Scientist: The target is a bacteriocin, with this sequence: MKVRYAGESFYSGLGLTNGKVYVVDKKGPFYRIIDDSGEDYLYSKTNPAPLDGSSKGGYWNIVEY

The starting nanobody, numbered sequentially rather than by an antibody scheme, is: QVQLVETGGGLVQPGGSLRLSCTASGFTFSKYRMNWVRQAPGKGLEWLSSIKSDGESTTYADSVKGRFTISRDNAKNTLYLQMNSLQPDDTAVYFCARGGRRRHPGALHYWGQGTQVTVSS

Colleague: Every structure and outcome here is computed, not measured.

Scientist: The first candidate is H109R, in the binder's CDR3 loop. H109 has no reliable contacts, since the starting design can't be placed confidently. Is predicted affinity unchanged?

Colleague: No, it increases, and this becomes the parent sequence. R109 forms a salt bridge with target D40 and rests against target Y41. A long, positive side chain seems to suit this acidic spot.

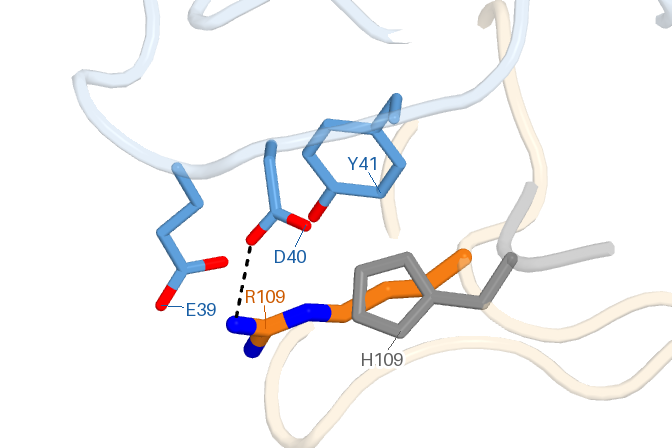
H109R near target E39, D40 and Y41, with the old side chain gray, the new one orange and target residues blue. Each close-up shows one of several predicted models, with close polar atoms joined by dashes; the description keeps to bonds found in a majority of the models.

Scientist: Binder L108 lies against target L51. Is L108V expected to enhance or reduce affinity?

Colleague: To reduce it. V108 still meets L51 and adds a backbone hydrogen bond with target L42, but binder L45 loses L51, and binder H104 loses its bond to the target L14 backbone. The shorter, branched side chain may shift how the binder sits.

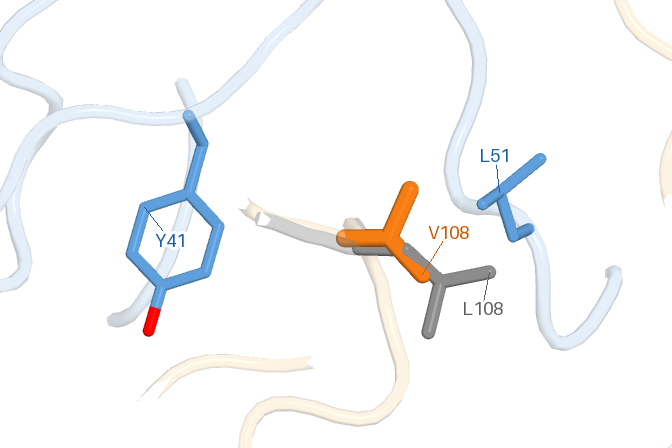
L108V beside target Y41 and L51.

Scientist: Binder H104 hydrogen-bonds to target D35 and the L14 backbone, and leans on Y41. I only have budget for improved binding. Does H104A qualify?

Colleague: It doesn't; predicted binding falls sharply, leaving no reliable pose. Alanine probably fails because it supplies neither the ring nor its hydrogen bonds.

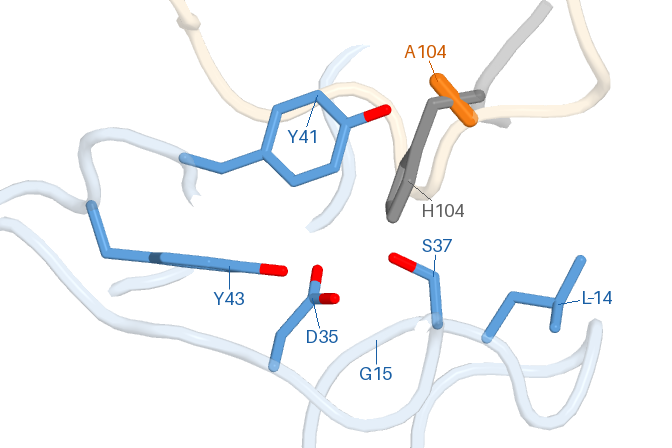
H104A among target L14, D35 and Y41.

Scientist: Binder R109 engages target D40 and Y41. Is the R109Y version a better binder than the parent sequence?

Colleague: No, it's predicted to be far poorer, and its placement becomes uncertain. Tyrosine could pack, but lacks the charge that D40 appears to need.

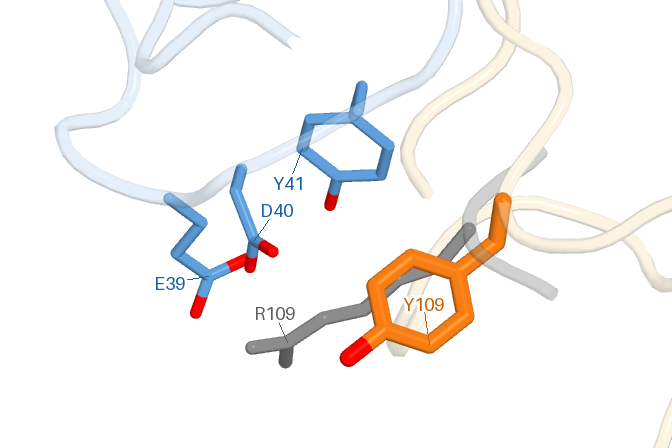
R109Y near target E39, D40 and Y41.

Scientist: H104Q+P105R+R109M replaces the histidine bonded to target D35, a proline grazing target D52, and the arginine paired with target D40. Does affinity stay intact?

Colleague: No, modelled affinity drops steeply, with no dependable complex. Losing H104 and R109 is a plausible cause, though the edits can't be separated.

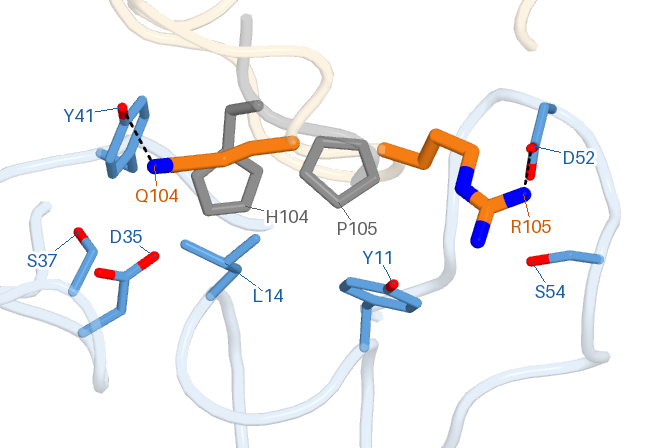
H104Q+P105R with target L14, D35, Y41 and D52.

Scientist: Binder R102 skims target Y41, H104 bonds to target D35, and L108 meets target L51. Should R102H+H104F+L108H enhance or reduce affinity?

Colleague: It's expected to reduce it greatly, and no clear pose remains. Phenylalanine keeps a ring but can't make histidine's hydrogen bonds. The other edits may also contribute.

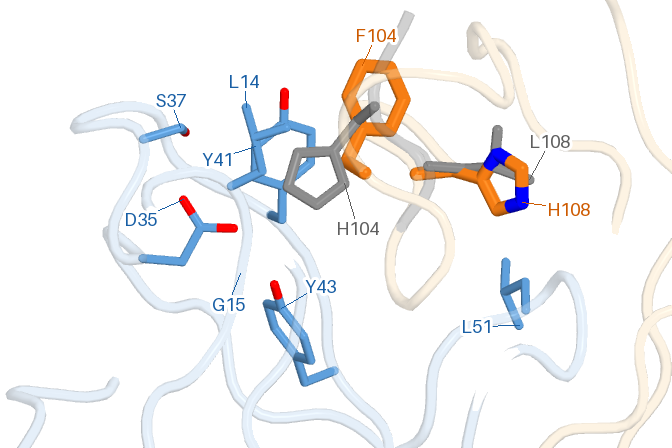
H104F+L108H with target L14, D35, Y41 and L51.

Scientist: Binder R102 and P105 only brush the target, while G106 shares a backbone hydrogen bond with target L51. Does R102P+P105L+G106H earn a place in my budget?

Colleague: It does; predicted binding rises greatly, making this the parent sequence. H106 keeps that bond, packs against target F10, Y11 and P50, and hydrogen-bonds to target S12. P102 has no steady contact, and L105 grazes target L51 and D52. Binder L108 gains a backbone bond with target L42, while binder W47 loses L51. Filling the space beside glycine likely helps, but no edit is tested alone.

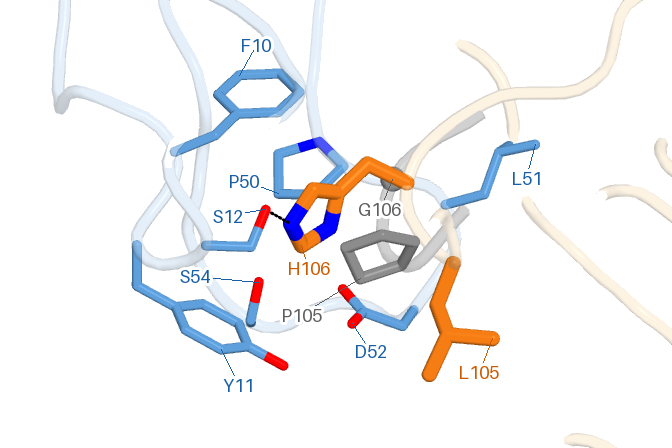
G106H+P105L among target F10, Y11, S12, P50, L51 and D52.

Scientist: Binder R101, also in CDR3, forms a salt bridge with target E39. Does R101I bind better than the parent sequence?

Colleague: No, it's a poorer binder in the prediction. I101 only skims target Y41. Binder F95 picks up target P29, apparently too little to replace the charge pair.

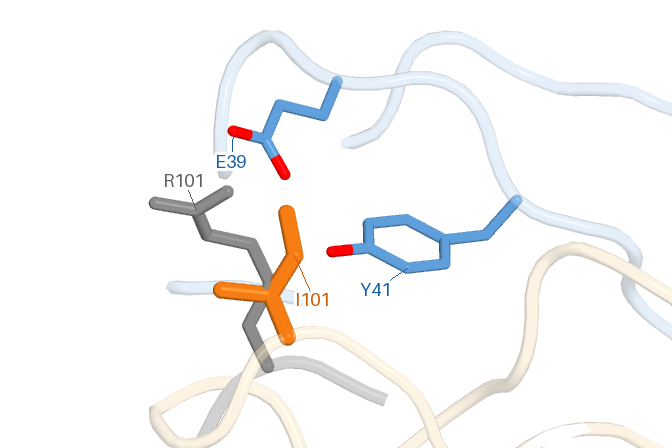
R101I near target E39 and Y41.

Scientist: Binder L108 now has a backbone bond with target L42 and contact with L51. Does L108T leave affinity intact?

Colleague: No, computed affinity plunges, and the binder has no settled position. Threonine is smaller and more polar, probably a poor partner for that leucine.

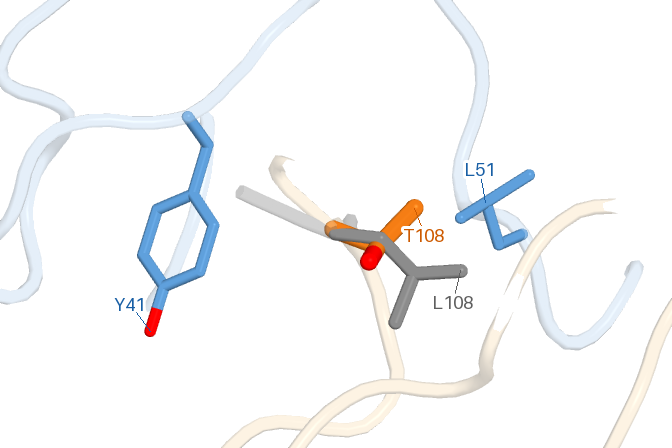
L108T beside target Y41 and L51.

Scientist: Binder H106 sits against target F10, Y11 and P50 and bonds to S12 and L51. Is H106W expected to be enhancing or reducing?

Colleague: Reducing. W106 keeps the L51 backbone bond and contacts target F10, S12, L14 and P50, but loses the Y11 contact and the S12 hydrogen bond. The smaller, more polar ring seems to fit better.

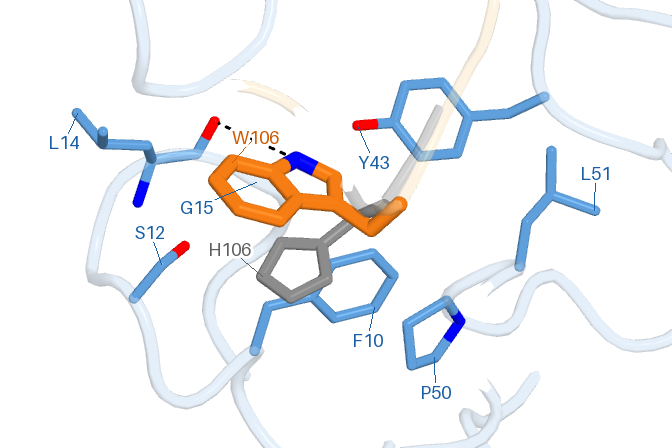
H106W among target F10, S12, L14, P50 and L51.

Scientist: Binder R101 pairs with target E39, L105 brushes target L51 and D52, and R109 now bridges target E39 and D40. Does R101Y+L105D+R109F qualify as an improvement?

Colleague: It doesn't; predicted binding goes far down, without a trustworthy pose. Removing two positive charges and adding a negative one probably suits this acidic surface badly, though each edit's share is unknown.

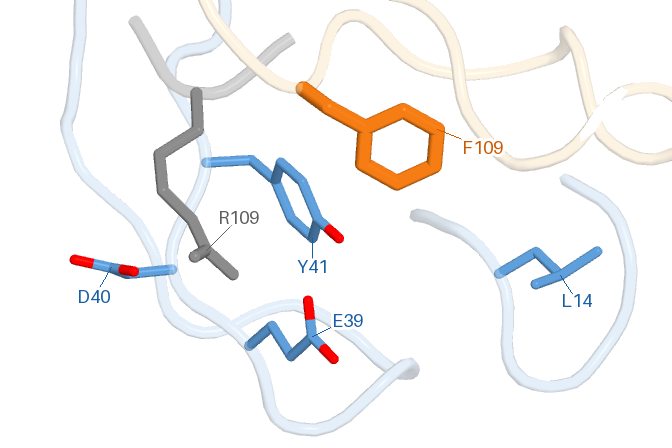
R109F near target E39, D40 and Y41.

Scientist: Besides its salt bridges, binder R109 bonds to the target D40 backbone and touches Y41. Does the reversion R109H beat the parent sequence?

Colleague: No, it's predicted to bind far more weakly, and can't be placed reliably. Even the remodelled loop seems to depend on arginine, as histidine is shorter and mostly neutral.

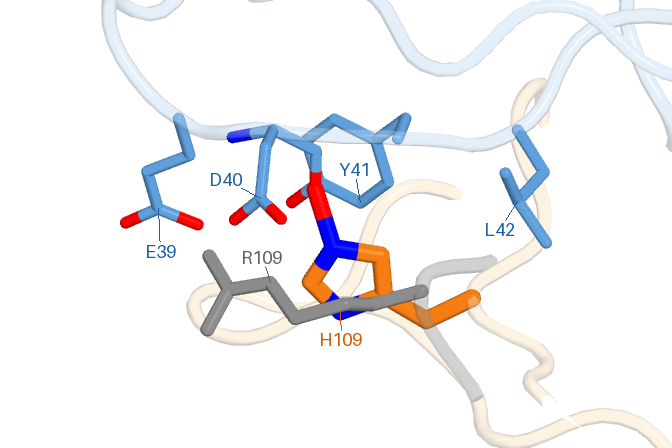
R109H near target E39, D40, Y41 and L42.

Scientist: L108D changes the binder leucine that contacts target L42 and L51. Is affinity preserved?

Colleague: No, modelled affinity drops heavily, and the pose is uncertain. Burying a charge against hydrophobic L51 is likely costly.

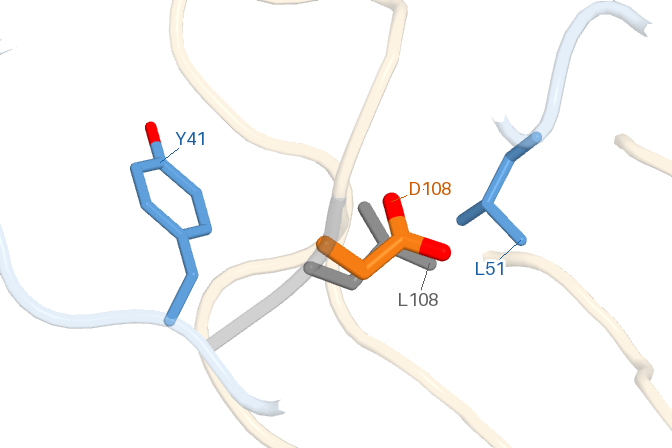
L108D beside target Y41 and L51.

Scientist: R101V replaces the binder arginine paired with target E39. Which way is affinity expected to move?

Colleague: Down. Like isoleucine, V101 just grazes target Y41, while binder F95 gains target P29. Both candidates keep a pose, suggesting this salt bridge helps without being essential.

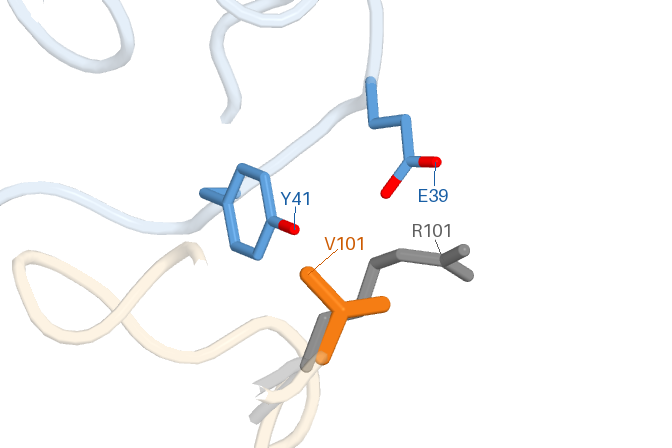
R101V near target E39 and Y41.

Scientist: R109I replaces the binder arginine that holds target E39, D40 and Y41. Is it worth my budget?

Colleague: No; predicted binding falls a long way, with no convincing placement. Hydrophobic bulk apparently can't substitute for arginine's reach and charge.

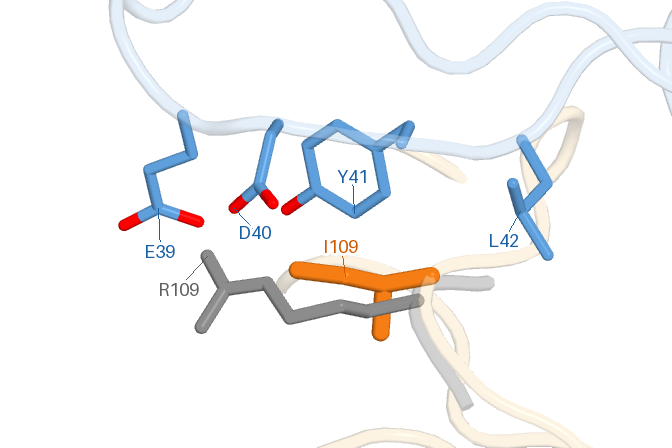
R109I near target E39, D40, Y41 and L42.

Scientist: Binder L108 rests on target L51 and bonds to the L42 backbone. Is the L108Y version better than the parent sequence?

Colleague: Yes, it's the better predicted binder and becomes the parent sequence. Y108 keeps both contacts, and binder L105 gains a backbone hydrogen bond with target D52. The ring may seat the loop better, although its own contacts don't explain the gain.

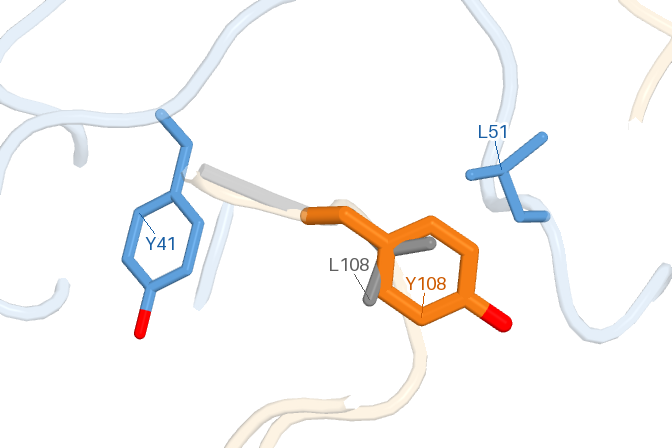
L108Y beside target Y41 and L51.

Scientist: Binder L105 bonds to and touches target D52, A107 nestles against target Y41 and Y43, and Y108 holds target L42 and L51. Does L105H+A107S+Y108W leave affinity intact?

Colleague: No, predicted affinity drops sharply. H105 only brushes L51 and D52, and binder H106 also loses a hydrogen bond to D52. S107 keeps Y43 and bonds to the L42 backbone but loses Y41, while W108 retains tyrosine's contacts. A looser hold on D52 and Y41 may explain it, but no single edit can be blamed.

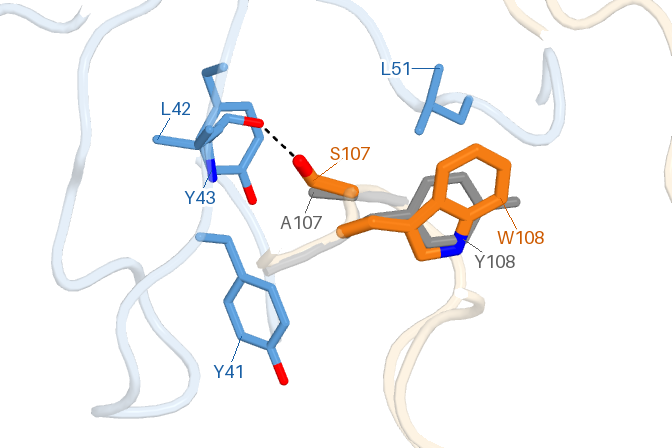
A107S+Y108W with target Y41, L42, Y43 and L51.

Scientist: Which design is best overall?

Colleague: The one carrying R102P+P105L+G106H+L108Y+H109R. It has a confidently modelled interface and is predicted to bind far better than the start. Its sequence is: QVQLVETGGGLVQPGGSLRLSCTASGFTFSKYRMNWVRQAPGKGLEWLSSIKSDGESTTYADSVKGRFTISRDNAKNTLYLQMNSLQPDDTAVYFCARGGRPRHLHAYRYWGQGTQVTVSS

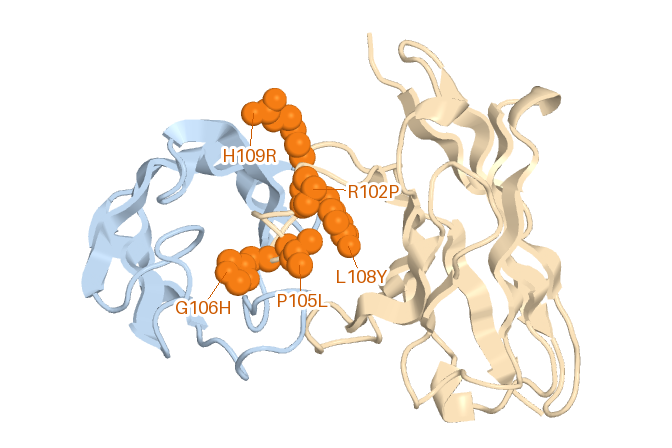
The final complex, with the target pale blue, the binder pale orange and side chains that differ from the start as orange spheres.

Scientist: What does this target want from a binder?

Colleague: The predictions favor a CDR3 with arginine at 109 for target E39 and D40, supported by arginine at 101. They favor histidine at 104 for target D35, and at 106, where it combines packing around target F10, Y11 and P50 with hydrogen bonding. Position 108 suits a sizeable side chain with a nonpolar face for target L51, tyrosine ahead of leucine.

In the best model, binder 105, 106 and 108 make backbone bonds with target D52, L51 and L42 respectively, and binder A107 meets target Y41 and Y43. In the binder's framework, L45, F95 and W111 gather around target F30, and Q39 bonds to target S44, though no edit tests these four.

The predictions argue against losing either arginine's charge, stripping the polar ring from 104, enlarging 106 to tryptophan, or putting a small or acidic side chain at 108.